Biochemist: Which surface of the target, 7,8-dihydroneopterin aldolase from Legionellales, does this nanobody cover? Both chains are numbered sequentially, without an antibody scheme.

Target: MDTLSIHQLKLMTLIGINPDERINPQMLTMDIVMQYDASHAIHSDDINHAINYANVTSAIEQLTQTTHFNLIEALAERTCELLLTKFPIGSITLTINKQPVDMPNIDHVSIAITRTCSVPIL

Starting nanobody: QVQLQESGGGLVQAGGSLRLSCAASGRNFVVAEMGWFRQAPGKEREFVTAIRFSRGTTNYADSVKGRFTISRDNAKNTAYLQMNSLKPEDTAVYYCAGLILDLSSIEPDEIYWGQGTQVTVSS

The predicted pose of the binder on its target:
């Protein structure tokens, strides 16, 4: 298994439960660590057999533009589900950082989750 | 709203071949899997084959292994079923099924069904 990582992906989205947070976008950052089998891409030198990080970031941006979440935990879960569905990824560790409103003594809060590819359902 | 459009059925003599297609169309979706189920008159709908779009891994019912081949084109959100060495017992309505992630919803993946395509294999 090989690792492709995206570090500090910046996203503007509605996030949080406070009334102001429901209407004012906030910046989040994501770290995305993807484990996959790169052997087929390496031998073919074909992007269609690799994970294209530009397509990963575009998919995440599309998700945050079409659906807004209250909790960073929910955003993290749905992001992992999306990436495992769209890309040939074996395992993802996703970290989301958010600066909490109304908590001046905290720089960031974070959620980090790890998810693995699920068995096909059909 | 996502829709599955099927094509490619028809009448063929035993030993013949047919190719089915199923295309997903709509906005803000990702295809996780596509496959076919079939239903013969008086029988329950049964699994035929499926393919995972991300990896291309396949699953086949025992009754069709070696004769049917499923493939997909990720860019077109389309699956194809090549049916070779057809037998009269393959006669059925074939339904495309898609496991599709709707990006505009927080709900889990849903199974979408095509309209059905008649396949008739004569002796």
């Amino acid at each position: 298994m090989d690792t492709l990582s995206i570090h500090q992906l910046k996203l503007m989205t509605l996030i949080g439960i406070n009334p102001d947070e429901r209407i004012n976008p906030q910046m989040l950052t994501m770290d995305i660590v993807m484990q996959y089998d790169a052997s087929h891409a390496i031998h073919s030198d074909d992007i269609n057999h690799a994970i294209n990080y530009a397509n990963v970031t575009s998919a995440i941006e599309q998700l945050t533009q079409t659906t807004h979440f209250n909790l960073i935990e929910a955003l993290a879960e749905r992001t992992c589900e999306l990436l495992l569905t769209k890309f040939p990824i074996g395992s993802i560790t996703l970290t989301i950082n958010k600066q909490p409103v109304d908590m001046p003594n905290i720089d960031h809060v974070s959620i980090a989750i790890t998810r693995t590819c699920s068995v096909p359902i059909l | 709203q996502v829709q599955l459009q099927e094509s490619g059925g028809g009448l063929v003599q035993a030993g013949g071949s047919l190719r089915l297609s199923c295309a997903a169309s709509g906005r803000n979706f990702v295809v996780a899997e596509m496959g076919w189920f079939r239903q013969a008159p008086g029988k329950e709908r049964e699994f035929v084959t499926a393919i995972r779009f991300s990896r291309g891994t396949t699953n086949y019912a025992d009754s069709v292994k070696g004769r049917f081949t499923i493939s997909r084109d990720n860019a077109k959100n389309t699956a194809y079923l090549q049916m070779n060495s057809l037998k009269p017992e393959d006669t059925a309505v074939y339904y495309c099924a898609g496991l599709i992630l709707d990006l505009s919803s927080i709900e889990p993946d849903e199974i979408y069904w095509g309209q059905g395509t008649q396949v008739t294999v004569s002796s």

Structural biologist: It covers a helical face carrying the target's Gln62, Arg78, Glu81, Leu82 and Thr85, the loop around Pro88, and the tail ending at Leu122. Every structure and binding effect here is inferred by computation, not observed.

Biochemist: With the starting nanobody as the reference, should M34A with L101S be avoided?

Structural biologist: Yes, predicted binding drops sharply, and no reliable complex emerges. Met34 in CDR1 only grazes the target, but Leu101 in CDR3 nestles among the target's Arg78, Glu81, Leu82 and Thr85. A small, polar serine probably leaves that space unfilled, though neither mutation is isolated.

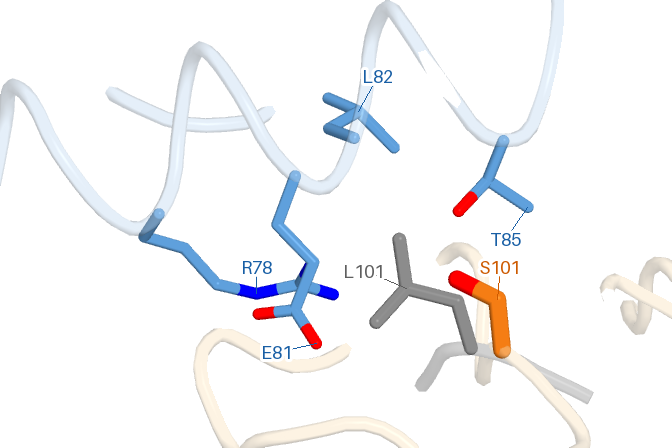
L101S is shown with the old side chain gray, the new one orange, and target Arg78, Glu81, Leu82 and Thr85 blue. Here and below, any dashes link polar atoms that lie close in one sampled model; the text follows the consensus of the predictions, so the two can differ.

Biochemist: Is binding diminished in the L103H candidate?

Structural biologist: Yes, it is predicted to weaken. This CDR3 position keeps its backbone hydrogen bond to target Thr67 but stops resting against Gln62, perhaps because a polar ring fits less well than leucine. The binder gains contacts toward the tail, while its Asn28 and Arg55 lose hydrogen bonds.

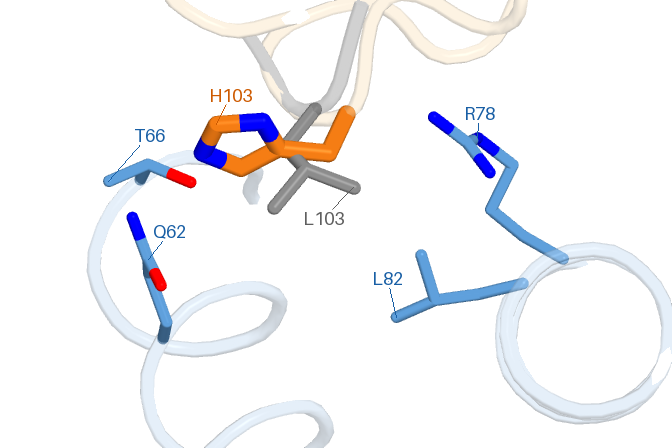
L103H is shown beside target Gln62, Thr66, Arg78 and Leu82.

Biochemist: Does S105G with I106S make a better binder than the reference?

Structural biologist: No, a poorer one is predicted. In CDR3, Gly105 retains the backbone bond to target Arg78, but Ser106 loses isoleucine's light contacts, and Leu101 slips off target Arg78 and Leu82. Two smaller residues may support the loop less well.

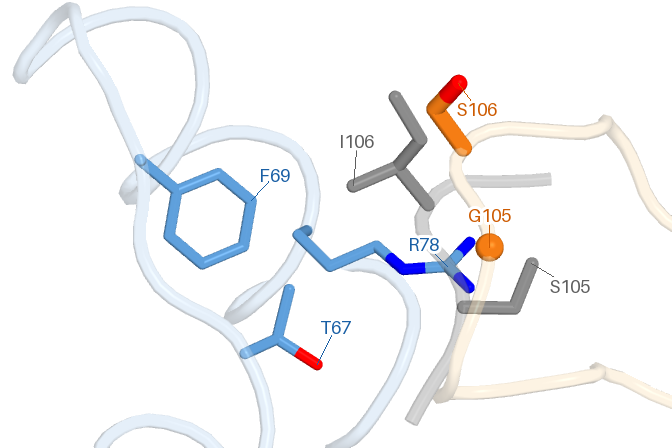
S105G and I106S appear with target Thr67, Phe69 and Arg78.

Biochemist: Does S54G cost us anything?

Structural biologist: Yes, it costs predicted affinity. Ser54 in CDR2 lies against target Phe87, whereas glycine only skims that loop. Binder Leu101 also loses target Thr85, and new contacts elsewhere apparently fail to compensate.

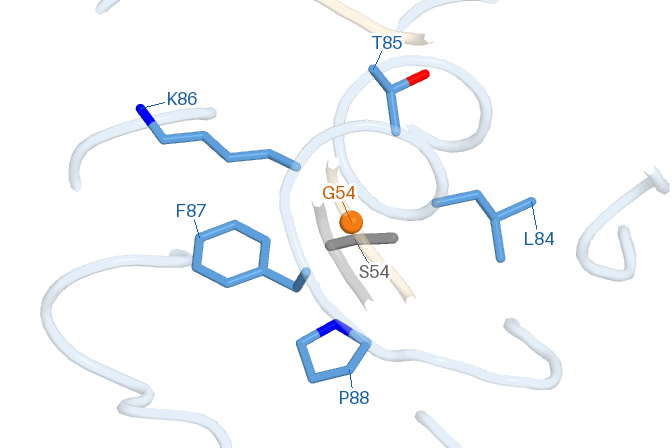
S54G is shown with target residues Leu84 through Pro88.

Biochemist: Is R55G with D109L a neutral change?

Structural biologist: Yes, computed binding is about level, so the reference stays. In CDR2, losing Arg55 removes packing on target Pro88 and a hydrogen bond to the Ile89 backbone. In CDR3, Leu109 replaces a negative charge near target Glu81 and bonds to that residue through its backbone. Loss and gain may cancel.

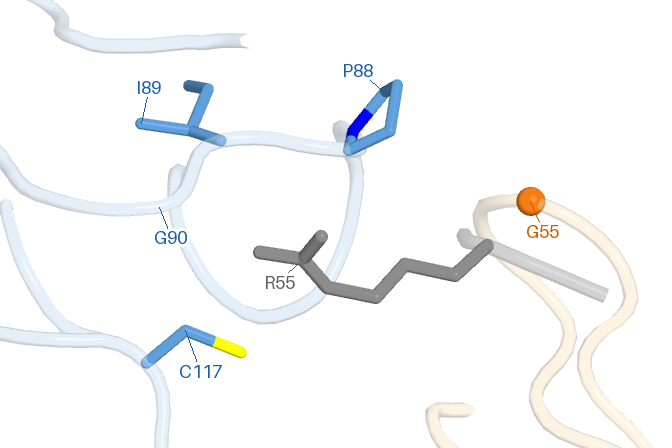
R55G appears beside target Pro88, Ile89, Gly90 and Cys117.

Biochemist: Can G35M with L99I be regarded as beneficial?

Structural biologist: No, the pair is predicted to be highly detrimental, with no dependable placement on the target. Gly35 in CDR1 sits at the edge of target Leu122, and Leu99 in CDR3 leans on target Ile121. Added bulk or branching nearer the backbone could crowd the tail, but either mutation might be responsible.

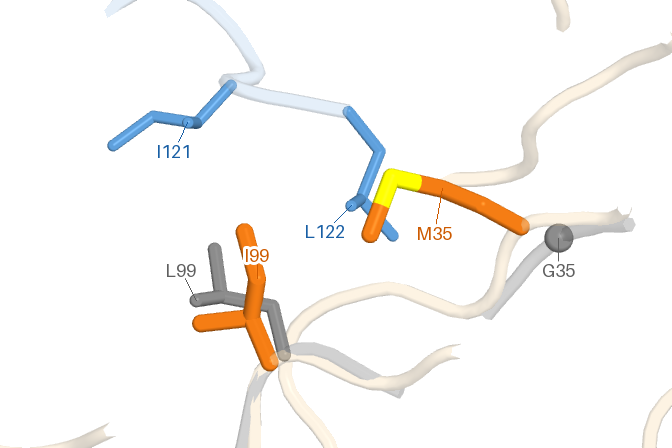
G35M and L99I are overlaid on the reference complex near target Ile121 and Leu122.

Biochemist: Should we avoid R52Q with R55G?

Structural biologist: Yes, modelled binding falls. CDR2 position 52 makes only glancing contact either way, while Gly55 again gives up arginine's hold on target Pro88 and Ile89. That loss may matter, although removing two positive charges together blurs the cause.

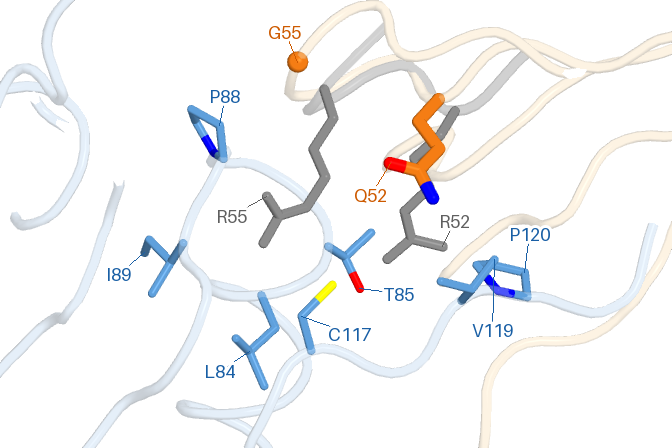
R52Q and R55G are shown with target Thr85, Pro88, Ile89 and Pro120.

Biochemist: Does N28E diminish binding?

Structural biologist: Yes, according to the prediction. Asn28 in CDR1 hydrogen-bonds to target Gln62 and rests on Thr66. Glutamate keeps the bond but loses the packing, suggesting that a longer, charged side chain fits less snugly.

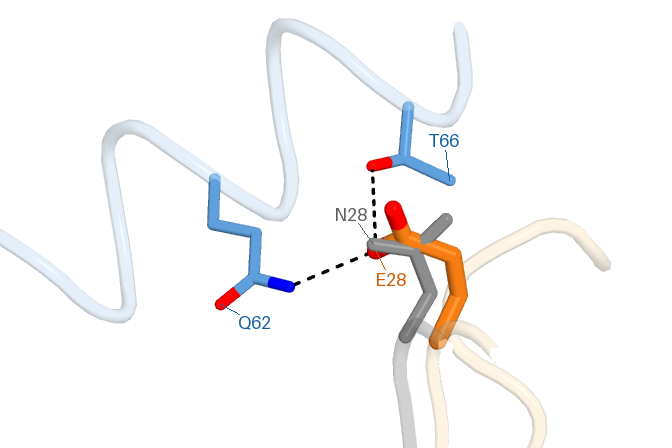
N28E appears next to target Gln62 and Thr66.

Biochemist: Is the candidate with L101W and L103T a better binder?

Structural biologist: No, it is predicted to be far poorer, and its bound arrangement is uncertain. Both CDR3 leucines lie against the target's helical face in the reference. Tryptophan may be too large and threonine too short and polar, but their effects cannot be separated.

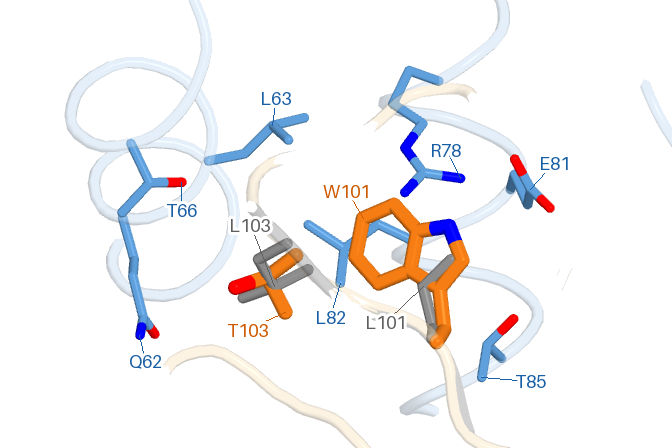
L101W and L103T are overlaid on the reference complex near target Gln62, Arg78, Leu82 and Thr85.

Biochemist: Is there a cost to M34I with D109N?

Structural biologist: No, predicted binding holds, though the pair is not kept. Binder Ile34 brushes target Leu122 just as methionine does. Binder Asn109 removes the like charge beside target Glu81 and adds a backbone bond to it, with no clear net benefit.

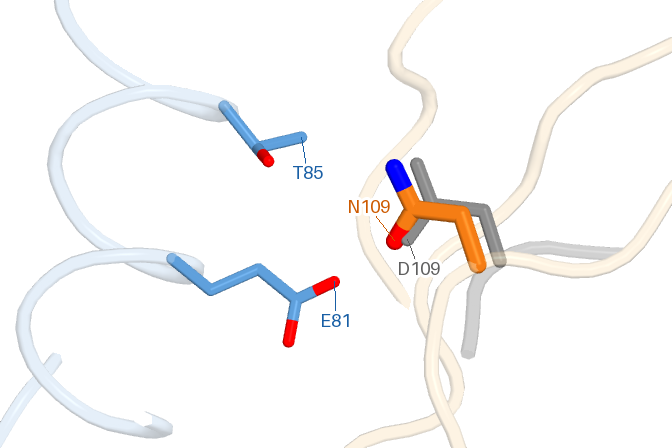
D109N is shown with target Glu81 and Thr85.

Biochemist: Is A32Y with L103I neutral?

Structural biologist: No, computed binding is far worse, and no trustworthy complex results. Ala32 in CDR1 lies just within reach of target Thr85, while binder Leu103 contacts target Gln62 and Thr67. Either the added ring or the altered branching could disturb the fit.

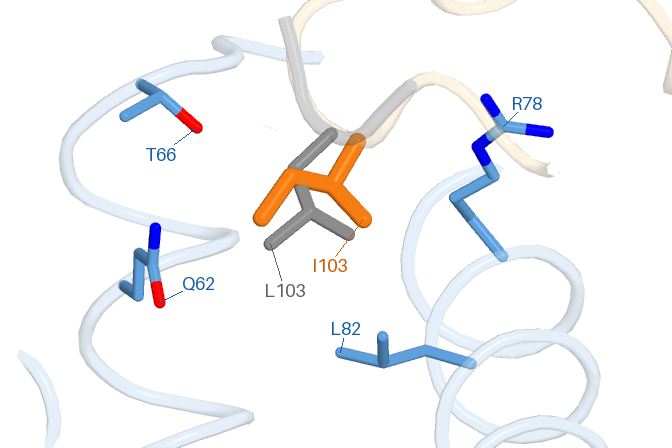
L103I appears with target Gln62, Thr66, Arg78 and Leu82.

Biochemist: Can A32Y alone be considered beneficial?

Structural biologist: No, it is predicted to be severely detrimental, again without a settled binding mode. Tyrosine probably needs more room than alanine's site offers. It is enough to account for the previous result, leaving the effect of L103I unknown.

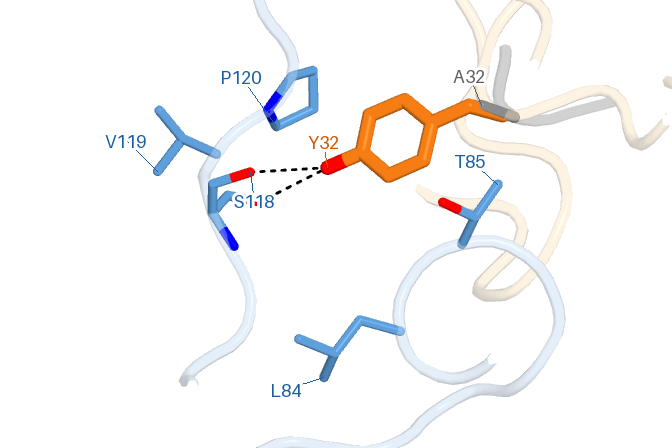
A32Y is shown near target Leu84, Thr85, Val119 and Pro120.

Biochemist: Should P108G be avoided?

Structural biologist: No, it boosts predicted binding, and this candidate becomes the reference. Proline and glycine both merely graze target Arg78 and Glu81, so the contacts do not explain the gain. Glycine may let CDR3 adopt a less strained backbone.

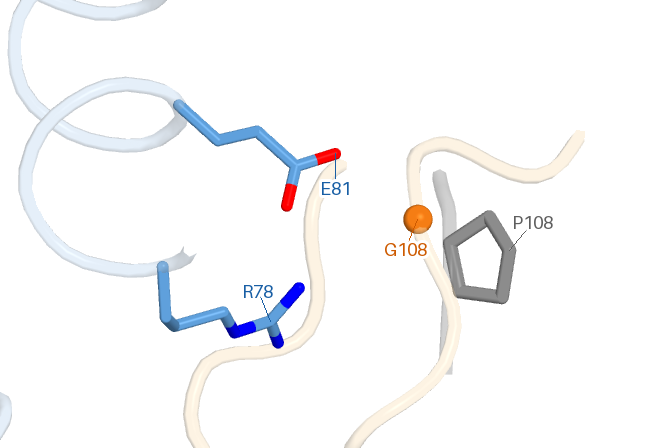
P108G appears beside target Arg78 and Glu81.

Biochemist: Is binding diminished when I106T and D109P are added?

Structural biologist: No, it is enhanced in the model, and both join the reference. Binder Thr106 stays peripheral, while Pro109 removes the negative charge near target Glu81. The binder's Leu99 and Ile111 now reach target Leu122, and binder Leu103 meets target Thr66. Earlier candidates lacking that charge only break even, so loop reshaping may contribute, through either mutation.

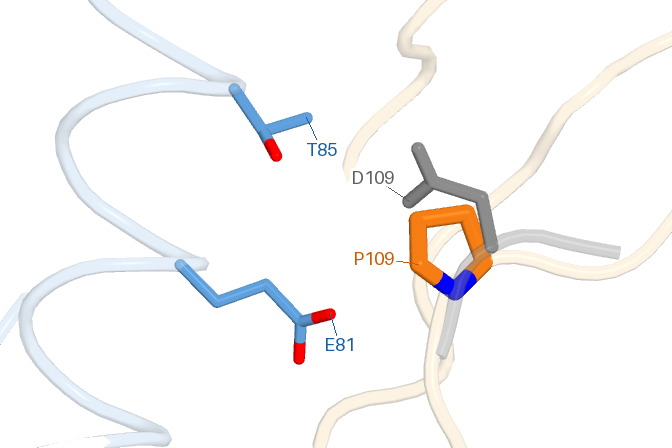
D109P is shown alongside target Glu81 and Thr85.

Biochemist: Does E33D with A50T give a better binder than this reference?

Structural biologist: Yes, it is predicted to bind better, and both are carried forward. The shorter Asp33 in CDR1 releases target Pro120 and Ile121 but still packs against Leu122 and bonds to its backbone. In CDR2, the larger Thr50 also presses on target Leu122, while Arg52 gains target Val119 and a bond to the Pro120 backbone. Together the mutations seem to seat the tail better, even though binder Arg55 loses its bond to target Ile89.

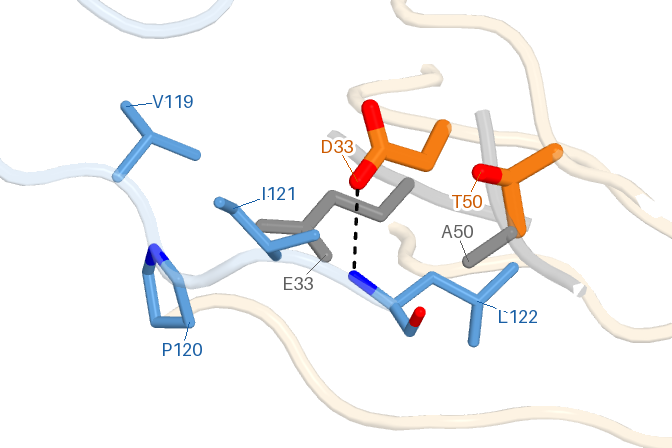
E33D and A50T appear with target residues Val119 through Leu122.

Biochemist: Does V30F cost any binding?

Structural biologist: Yes, the predicted loss is large. Val30 in CDR1 sits against target Thr85 and Lys86. Phenylalanine keeps Lys86 but leaves Thr85 for the target's Ala59, Gln62 and Leu82. It reaches more residues, yet its bulk may strain the surrounding fit.

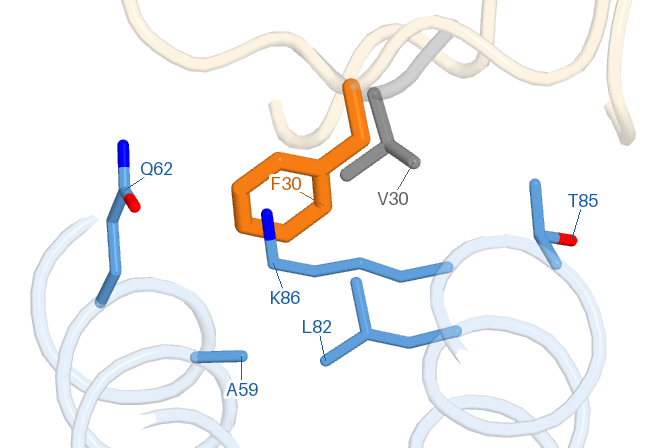
V30F is shown among target Ala59, Gln62, Leu82, Thr85 and Lys86.

Biochemist: Is L101H with S105T neutral for binding?

Structural biologist: No, the expected effect is strongly detrimental. Binder His101 hydrogen-bonds to target Arg78 and Thr85 where leucine packs, and binder Thr105 shifts its backbone bond from target Arg78 to Thr67. Binder Asp33 also loses its bond to the tail. Polar contacts may substitute poorly for leucine's nonpolar fit, though S105T could share the blame.

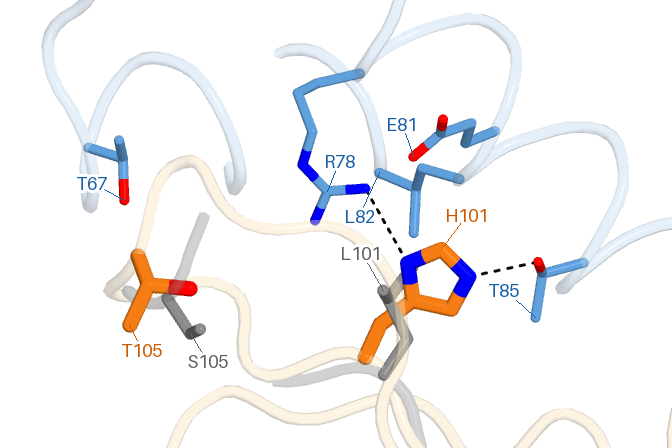
L101H and S105T appear with target Thr67, Arg78, Glu81, Leu82 and Thr85.

Biochemist: Can R52M with D102Y be regarded as beneficial?

Structural biologist: No, predicted binding is much weaker. In CDR3, Tyr102 preserves the backbone bond to target Arg78 but removes a potentially complementary negative charge. Binder Met52 rests on target Pro120, losing arginine's hydrogen bond there and its contact with Val119. The binder's Asn28 and Asp33 lose bonds too, and either mutation could be the cause.

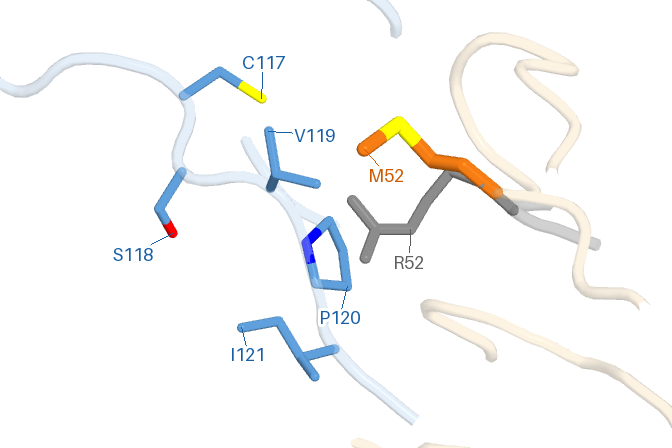
R52M is shown beside target residues Cys117 through Ile121.

Biochemist: Which design is best overall?

Structural biologist: The one carrying E33D, A50T, I106T, P108G and D109P. It is predicted to bind far better than the start, with a confidently modelled interface.

Final nanobody: QVQLQESGGGLVQAGGSLRLSCAASGRNFVVADMGWFRQAPGKEREFVTTIRFSRGTTNYADSVKGRFTISRDNAKNTAYLQMNSLKPEDTAVYYCAGLILDLSSTEGPEIYWGQGTQVTVSS

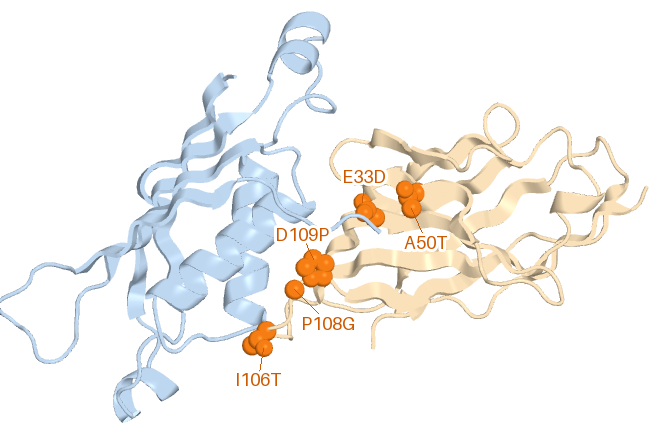
The final complex shows the target in pale blue and the binder in pale orange, with mutated side chains as orange spheres.

Biochemist: So what does this target want from a binder?

Structural biologist: On the helical face, the predictions favor moderately sized aliphatic side chains at the binder's Val30, Leu101 and Leu103, with a short amide, Asn28, bonding to target Gln62 and Thr66. Target Arg78 is held by the backbone of binder Asp102, Ser105 and Glu107, so CDR3 shape probably matters. That loop fares best with Gly108, plus Thr106 and Pro109 together.

At the tail, they favor the binder's compact Asp33 and Thr50 as a pair, joining nonpolar Ala97, Leu99 and Ile111 around target Leu122. Binder Arg52 supplies a long hydrogen-bond donor for the target's Pro120 backbone, while binder Ser54 and Arg55 cover the loop at target Pro88.

They disfavor aromatic bulk at binder positions 30 and 32, glutamate at 28, glycine at 54 and histidine at 103. Every candidate replacing binder Leu101 or Arg52 also loses predicted binding, as does the one altering Gly35 and Leu99, although that evidence comes only from paired mutations.